# Antibody variants against a Papyrusvirus minor tail protein

The target was a minor tail protein from Papyrusvirus, possibly a single domain of it. Its site combined loops rich in arginine and lysine with strands and helices bearing aromatic and aliphatic side chains.

Target sequence: MPKRRVTTAKQRAASKRNLEKARKAKRKGMPEGKMVTRYRHLPEAYGKDVDKTGVFRPNGSNKIHLTNKAKGSLARMLVVGDAATFAVRVNRHKLRKDPTPLSDKGEKWSWVRPKDLAGVKIRRAR

Starting antibody Fv: VH: QVQLVQSGAEVKKPGASVKVSCKASGYTFDDSNDNWVRQAPGQGLEWMGEIDFDGDEKYYDEKFQGRVTMTRDTSISTAYMELSRLRSDDTAVYYCARAYSIPDIITFYWGQGTTVTVSS VL: DIQMTQSPSFLSASVGDRVTITCRASQSVYNELAWYQQKPEKAPKRLIYKASILDSGVPSRFSGSGSGTEFTLTISSLQPEDFATYYCQQLFNYPITFGQGTKLEIK

Modelled complex:
């Protein structure tokens, strides 16, 4: 029986003293209410699980990666066969930029913690 | 490119503890997670656990609960795994594997391994 | 926990043969599966991620297929340098788990 599962992952800030601290302070100073749409692309079978549960499952990283592209995303090219694309509306202040180089320069990647999507409607984008 | 360098080989007696270090060079991802995987002679890969990017969450395989402690010092890009109450069947090569989550892909970058020999 | 079971555990084949190694997950991992090659006294090297996508620099004779609970790694024309042990790894959920390995020997 596993005893140590998730403890404080949902509450974590990224880095103690660098970009995340600066981004957090910057996000706190901005007005509430700027919502943006972001997308997640999954295999269709996995998408059916999301339809049923209403949540994205962490894939061993405690991060939910989101792209700004509904179509033409590199993430969709990682899905063999039928794909499910989901849209989420998130406060832009919750988005953390991917610190690694993106594989497609015209595509913006961000991530959120699973808890940042608590109460957020996750719907198919078609 | 991340390069991971582990501490040197250790010879220990049953009942002792060992602490293996894993230092990243080149550059550091603030959002990386450190995994530890061991391999006994002639055996397969055995995942031991993971410590998340800020050290707040730790996931240990049930087999190692109560004997393993994983820690990080992000200021020097170094992860540590300590295994206590060593037994002869803890003889193995211990790998650190730093997990980078590039959008929708989890990639492990592996250290060179640290041989720990437990014998009386 | 998600158990990963490989078959066969041991495989002997000749250069030029087509070989197939299978991996079964105890529950669906969708496409969150990787294949690794490990040579003696070396760290594992990833060959395939997302079940079917070849990693950079991996020869095209390697291919992966499957989704859900059943996966295969295929080497279309076995080469002498392919003598190694092969592992599947699921990355869907904690704990992260590996198959027990398939040792491939060349006759």
């Amino acid at each position: 029986m596993p005893k140590r599962r998730v403890t404080t992952a949902k509450q974590r800030a990224a880095s103690k003293r660098n970009l995340e601290k600066a981004r957090k302070a910057k996000r706190k100073g901005m007005p509430e209410g700027k919502m943006v749409t972001r997308y997640r692309h999954l295999p269709e079978a996995y998408g059916k699980d999301v339809d049923k549960t209403g949540v994205f499952r962490p894939n061993g990283s405690n991060k939910i990666h989101l792209t700004n592209k509904a179509k033409g995303s590199l993430a969709r090219m990682l899905v063999v066969g039928d794909a499910a694309t989901f849209a989420v509306r998130v406060n832009r202040h919750k988005l953390r930029k991917d610190p690694t180089p993106l594989s497609d320069k015209g595509e913006k990647w961000s991530w959120v913690r699973p808890k940042d999507l608590a109460g957020v409607k996750i719907r198919r984008a078609r | 490119q991340v390069q991971l360098v582990q501490s040197g080989a250790e010879v220990k007696k049953p009942g002792a503890s060992v602490k293996v270090s894993c230092k990243a060079s080149g550059y550091t991802f603030d959002d990386s997670n450190d995994n530890w995987v061991r391999q006994a002679p002639g055996q397969g890969l055995e995942w031991m656990g993971e410590i998340d990017f800020d050290g707040d969450e730790k996931y240990y395989d049930e087999k190692f609960q109560g004997r393993v402690t994983m820690t990080r010092d992000t200021s020097i890009s170094t992860a540590y795994m300590e295994l206590s109450r060593l037994r002869s069947d803890d003889t193995a090569v211990y790998y650190c594997a730093r997990a980078y989550s590039i959008p929708d892909i989890i990639t492990f970058y592996w250290g060179q391994g640290t041989t720990v020999t437990v014998s009386s | 926990d998600i158990q990963m079971t490989q078959s066969p555990s041991f495989l002997s084949a000749s250069v030029g043969d087509r070989v197939t190694i299978t991996c079964r997950a105890s529950q669906s991992v969708y496409n969150e599966l990787a294949w690794y090659q490990q040579k003696p006294e070396k760290a594992p090297k990833r060959l395939i991620y997302k079940a079917s996508i070849l990693d950079s620099g991996v020869p095209s004779r390697f291919s992966g297929s499957g989704s859900g609970t059943e996966f295969t790694l295929t080497i279309s024309s076995l080469q002498p340098e392919d003598f190694a042990t092969y592992y599947c790894q699921q990355l869907f959920n904690y704990p992260i788990t590996f198959g027990q390995g398939t040792k491939l020997e060349i006759k």

All structures and binding outcomes reported here came from computation, not experiment. Residues were numbered sequentially along each chain, and each variant was compared with the parent sequence, the best design at that point.

## CDR-H2, CDR-H1 and accompanying sites

With heavy-chain Glu57→Asp, the variant was predicted to roughly match the parent sequence as a binder. Glutamate had only grazed target Asn62, whereas aspartate, in a shifted pose, hydrogen-bonded to it and formed a salt bridge with target Lys115. These contacts brought no clear advantage, and the mutation was not kept.

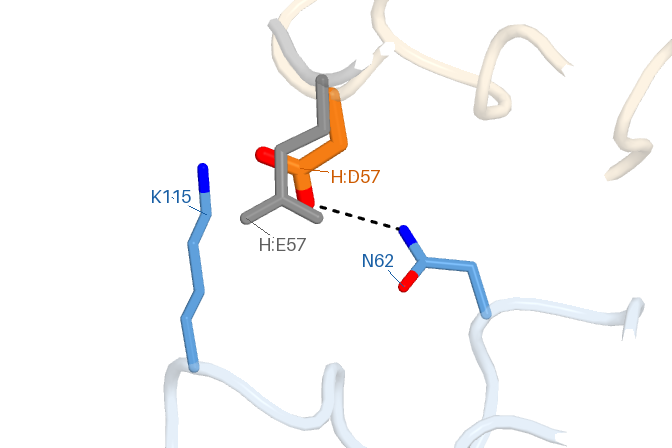
Heavy-chain Glu57→Asp near target Asn62 and Lys115, with the old binder laid onto the new pose (old side chain gray, new orange, target residues blue). The close-ups each come from a single predicted structure, whose polar contacts are dashed; the text follows the consensus of the predictions, so the two can differ.

Heavy-chain Glu57→Leu compromised predicted binding. The marginal contact with target Asn62 gave way to a complex that could not be placed reliably. Since aspartate had been tolerated, this position probably suited a side chain able to accept hydrogen bonds, which leucine lacks.

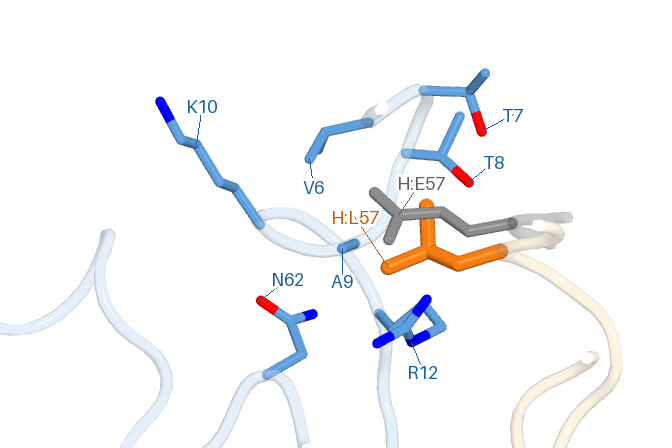
Heavy-chain Glu57→Leu laid onto the earlier pose, with target Asn62, Lys10 and Arg12.

Heavy-chain Phe29→Thr yielded a binder computed to be about equivalent to the parent sequence. Neither residue held a steady target contact, which may explain the tolerance, although the pose moved. Phenylalanine was retained.

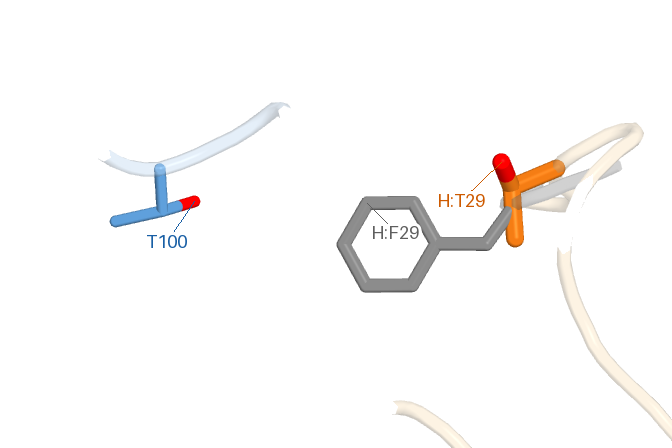
Heavy-chain Phe29→Thr with target Thr100.

When heavy-chain Asp30→Thr and Glu57→Asp were applied together, predicted binding went down. Heavy-chain Asp30 had hydrogen-bonded to target Ser15, and the variant had no dependable pose. Because Glu57→Asp alone had been neutral, the loss probably arose from position 30 or from the combination.

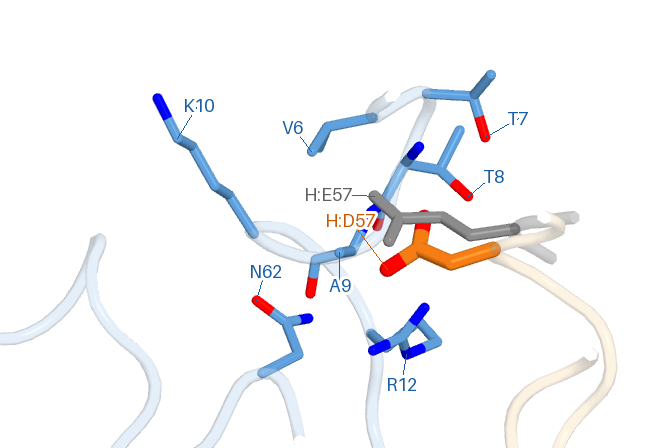
Heavy-chain Glu57→Asp laid onto the earlier pose, with target Asn62, Lys10 and Arg12.

Against the parent sequence, heavy-chain Lys58→Asn with light-chain Asn31→Val was predicted to be far weaker. The lysine had made no steady contact, while light-chain Asn31 had rested against target Pro43. Branched, nonpolar valine may have fitted poorly there, but the pose was uncertain and neither mutation was tested alone.

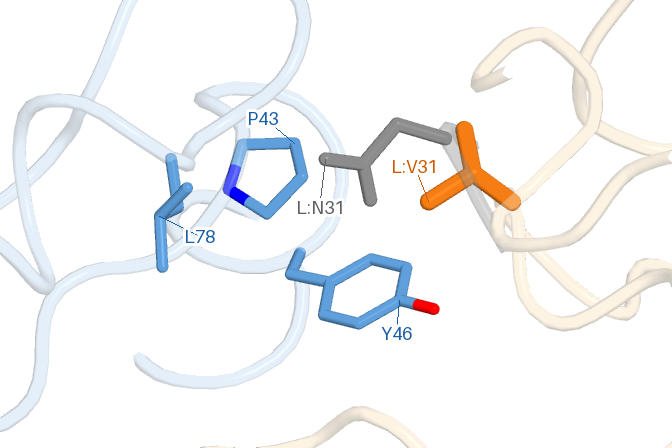
Light-chain Asn31→Val with target Pro43, Tyr46 and Leu78.

Heavy-chain Asp52→Phe with Asp54→Leu left the parent sequence as much the better predicted binder. Neither aspartate had a persistent target contact and the variant could not be placed with confidence, so contacts did not explain the loss. Replacing acids with bulky hydrophobic groups may have reduced attraction to this basic target.

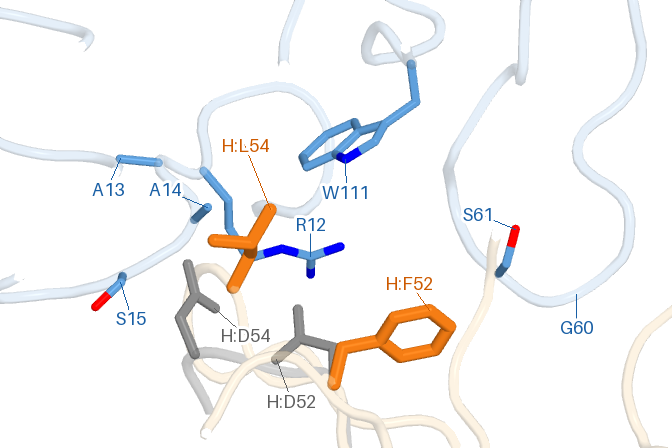
Heavy-chain Asp52→Phe and Asp54→Leu laid onto the earlier pose, with target Arg12, Ser15, Ser61 and Trp111.

Heavy-chain Ser32→Ala with Phe108→Tyr improved predicted binding, and both were carried forward. Alanine brushed target Lys63, whereas serine and both residues at position 108 lacked steady contacts. As the pose shifted, heavy-chain Asp31 traded its salt bridge with target Lys63 for hydrogen bonding and packing with target Trp111, and heavy-chain Ile102 met target Leu102. The benefit appeared indirect and could not be assigned to either mutation.

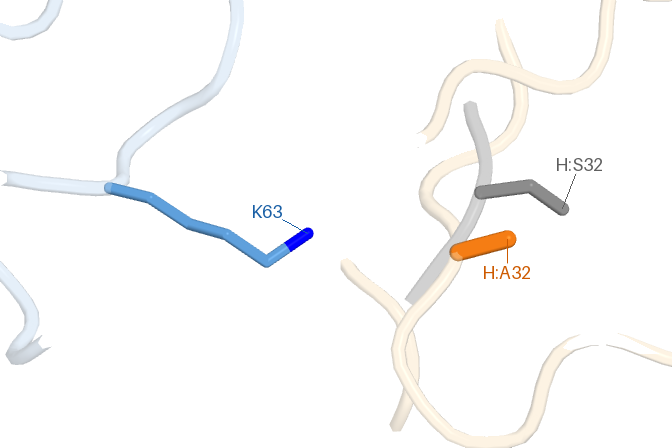
Heavy-chain Ser32→Ala with target Lys63.

## CDR-H3 and its surroundings

Heavy-chain Pro103→Ala with Ile106→Ser yielded a looser predicted binder. Proline had packed against target His65, Asp98 and Trp109; alanine, in a shifted pose, lay against Thr100 and Trp109 and made a backbone hydrogen bond to Asp98. Isoleucine had covered target Asn59, Gly60 and Ser61, but serine scarcely reached Ser61. Heavy-chain Ile105 also left target Leu78, suggesting that lost packing outweighed the new contacts.

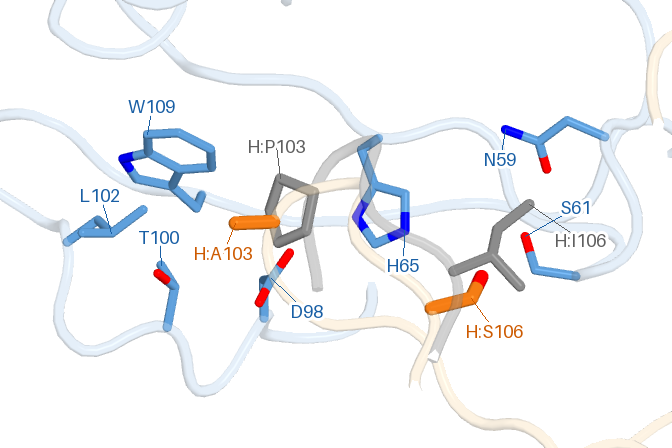
Heavy-chain Pro103→Ala and Ile106→Ser with target Asn59, Ser61, His65, Asp98 and Trp109.

With heavy-chain Glu50→Ala and Ile105→Val, modelled binding fell. Alanine lost the glutamate's faint contact with target Gly60 and Ser61, and valine, a carbon shorter than isoleucine, no longer packed against target Leu78. That hydrophobic loss was a plausible cause, though it was not isolated.

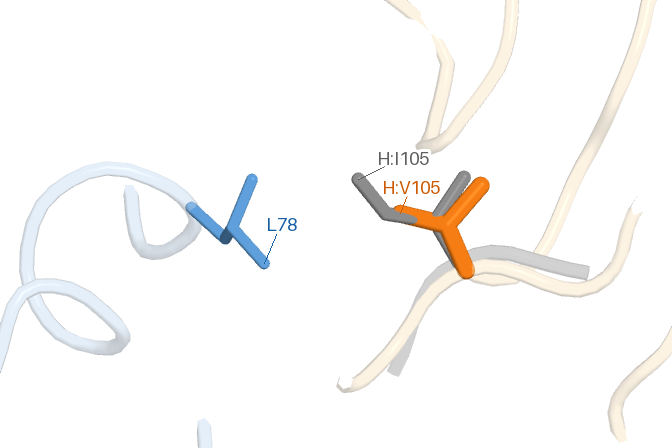
Heavy-chain Ile105→Val with target Leu78.

Relative to the parent sequence, heavy-chain Tyr100→Ile with Ile106→Val was predicted to bind more strongly, and both were kept. Position 100 made no steady contact before or after, and valine retained only target Ser61 from the isoleucine's footprint. Elsewhere, heavy-chain Asn33 gained a hydrogen bond to target Lys63 and heavy-chain Asp104 settled against target His65, although light-chain Tyr94 lost its bond to the target Asn62 backbone. The smaller side chains may have let neighbouring residues seat better.

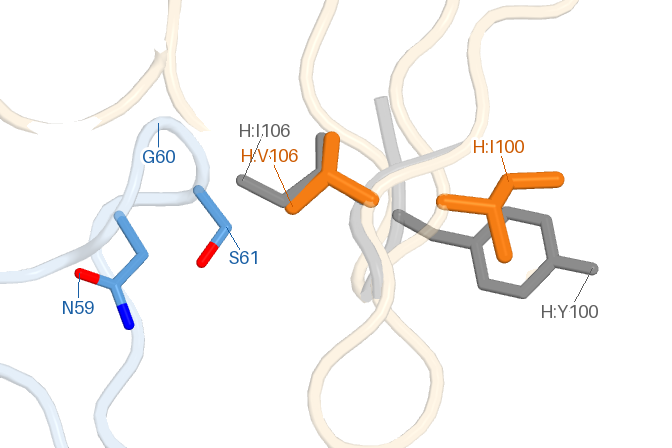
Heavy-chain Tyr100→Ile and Ile106→Val with target Asn59, Gly60 and Ser61.

Heavy-chain Asp104→Glu with light-chain Tyr30→Leu was predicted to fall far short of the parent sequence. The aspartate had formed a salt bridge with target Arg40 and packed against His65, while the tyrosine had spanned target Ala45, Tyr46 and Asp49. No reliable pose emerged, and the longer acid, the missing ring or both could have been responsible.

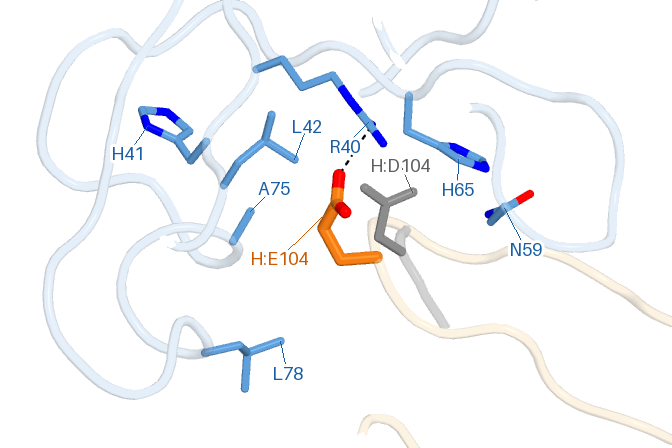
Heavy-chain Asp104→Glu with target Arg40, Asn59, His65 and Leu78.

Heavy-chain Asp104→Gly severely compromised expected binding. Glycine had no side chain to offer target Arg40 or His65, and the pose was unresolved. This single mutation pointed to the aspartate as an anchor, although added loop flexibility may also have contributed.

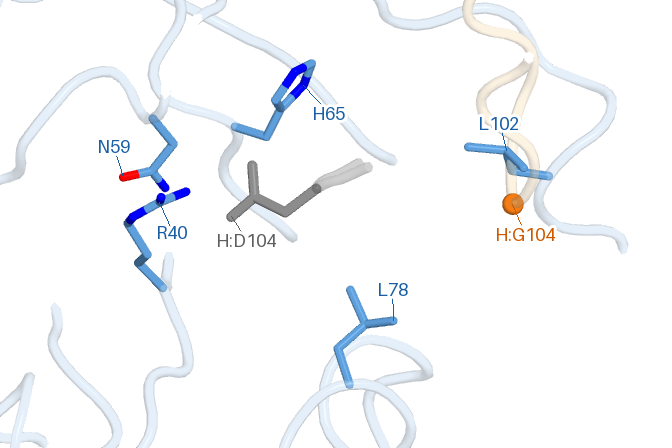
Heavy-chain Asp104→Gly laid onto the earlier pose, with target Arg40, Asn59 and His65.

## The light-chain loops and CDR-H2

Heavy-chain Glu50→Asp with light-chain Asn93→Asp gave a predicted binder comparable to the parent sequence. Glancing contacts gave way to salt bridges, from heavy-chain Asp50 to target Arg4 and Arg5 and from light-chain Asp93 to target Arg57. The cost of removing water from these charges may have offset their attraction. Neither mutation was retained.

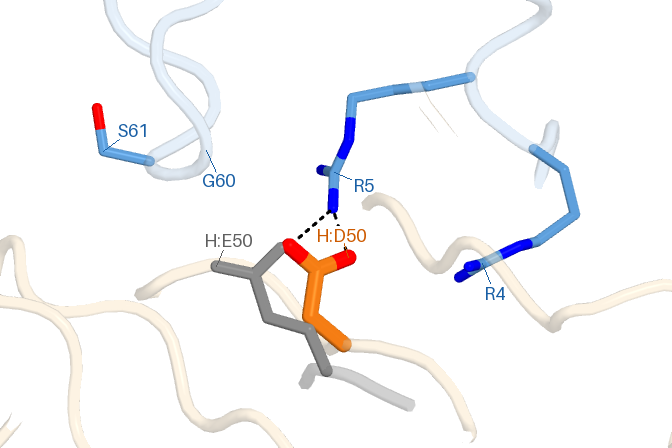
Heavy-chain Glu50→Asp with target Arg4, Arg5, Gly60 and Ser61.

When heavy-chain Tyr59→Trp and light-chain Tyr30→Leu were introduced, computed binding declined. Tryptophan still lay against target Asn62 but lost the tyrosine's hydrogen bond, and leucine kept target Tyr46 while losing Ala45 and Asp49. The pose moved, breaking salt bridges from heavy-chain Asp56 and Glu57 to target Arg113 and Lys115, respectively. Either tyrosine may have mattered.

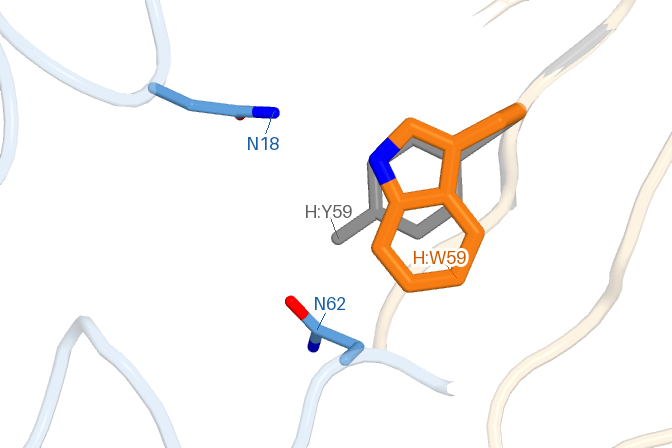
Heavy-chain Tyr59→Trp with target Asn18 and Asn62, the old binder laid onto the new pose.

## The CDR-H3 tip and CDR-H2

Compared with the parent sequence, heavy-chain Pro103→Asn was predicted to be stronger, and it was adopted. Asparagine kept the packing against target Leu102 and Trp109, gave up His65 and made a backbone hydrogen bond to Asp98, plausibly through the amide hydrogen that proline lacks. Heavy-chain Asn33 and Glu50 also gained hydrogen bonds to target Ser61. Alanine had bonded similarly to target Asp98 in the poorer variant carrying heavy-chain Ile106→Ser, so that bond did not guarantee a gain.

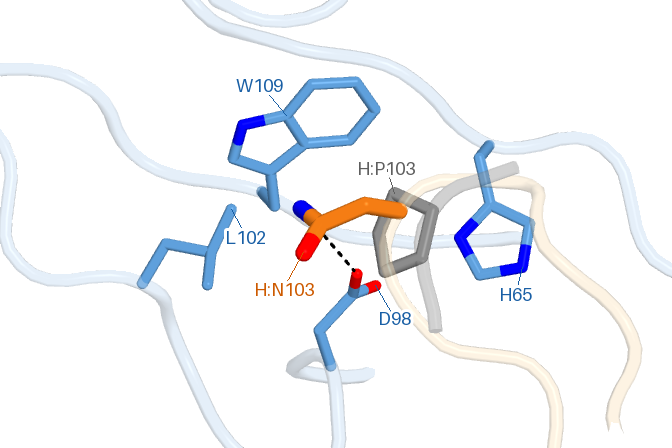
Heavy-chain Pro103→Asn with target His65, Asp98, Leu102 and Trp109.

Heavy-chain Asp52→Ser with Asp104→Glu left the parent sequence far ahead in predicted binding. By this stage heavy-chain Asp52 hydrogen-bonded to target Asn62 and paired with Arg113, and serine did neither. Glutamate kept target Arg40 and His65 but lost the hydrogen bond to Asn59. The pose shifted, and heavy-chain Asp31 and Asn33 also lost hydrogen bonds. Both variants containing heavy-chain Glu104 fared badly, suggesting that length mattered, although each carried another mutation.

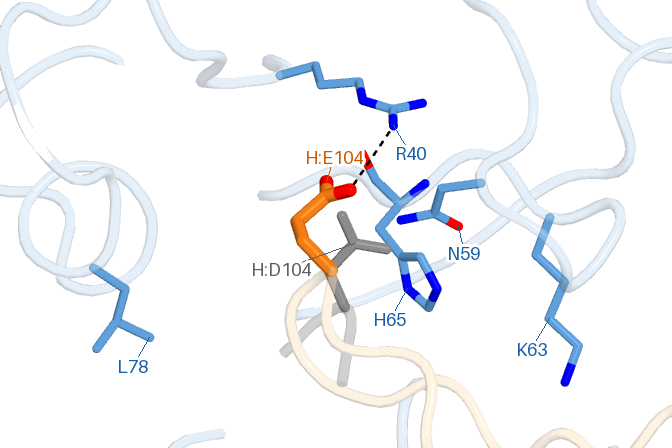
Heavy-chain Asp104→Glu with target Arg40, Asn59, Lys63 and His65.

## The interface as a whole

The best design carried heavy-chain Ser32→Ala, Tyr100→Ile, Pro103→Asn, Ile106→Val and Phe108→Tyr, and was predicted to bind far better than the starting antibody, with a confidently modelled interface.

Final sequence: VH: QVQLVQSGAEVKKPGASVKVSCKASGYTFDDANDNWVRQAPGQGLEWMGEIDFDGDEKYYDEKFQGRVTMTRDTSISTAYMELSRLRSDDTAVYYCARAISINDIVTYYWGQGTTVTVSS VL: DIQMTQSPSFLSASVGDRVTITCRASQSVYNELAWYQQKPEKAPKRLIYKASILDSGVPSRFSGSGSGTEFTLTISSLQPEDFATYYCQQLFNYPITFGQGTKLEIK

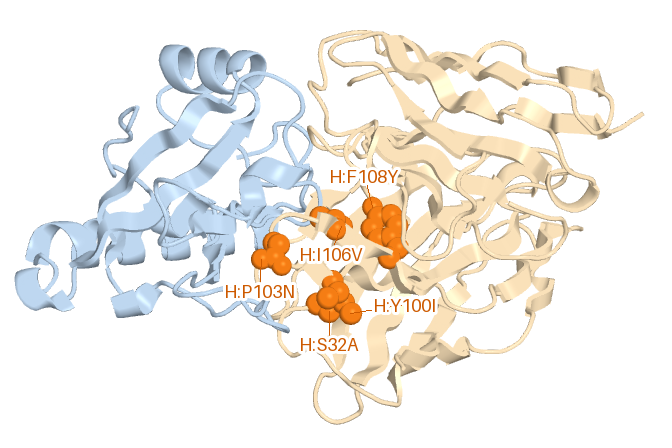
The final complex, with the target pale blue, the binder pale orange and side chains differing from the start as orange spheres.

The predictions favored a heavy-chain CDR-H3 with a short acid at position 104, facing target Arg40, Asn59 and His65. Around it, they favored asparagine over proline at 103, isoleucine at 105 against target Leu78, and a branched aliphatic residue at 106 against the target Asn59–Ser61 loop.

Elsewhere in the favored model, heavy-chain Asp52, Asp54 and Asp56 met target Arg113 or Lys115, and heavy-chain Asp31, Asn33, Glu57 and Tyr59 hydrogen-bonded along target Ser61–Lys63. Aromatic packing came from heavy-chain Phe53 against target Trp111 and from light-chain Tyr30 and Phe92 against target Tyr46.

The predictions disfavored removing heavy-chain Asp104 or replacing CDR-H2 acids with hydrophobic residues. On the evidence of paired mutations only, they also disfavored lengthening heavy-chain Asp104, shortening heavy-chain Ile105 and removing the light-chain Tyr30 ring. Extra salt bridges brought no clear benefit, and the predicted gains came with changes in and around CDR-H3 that preserved its acidic anchor.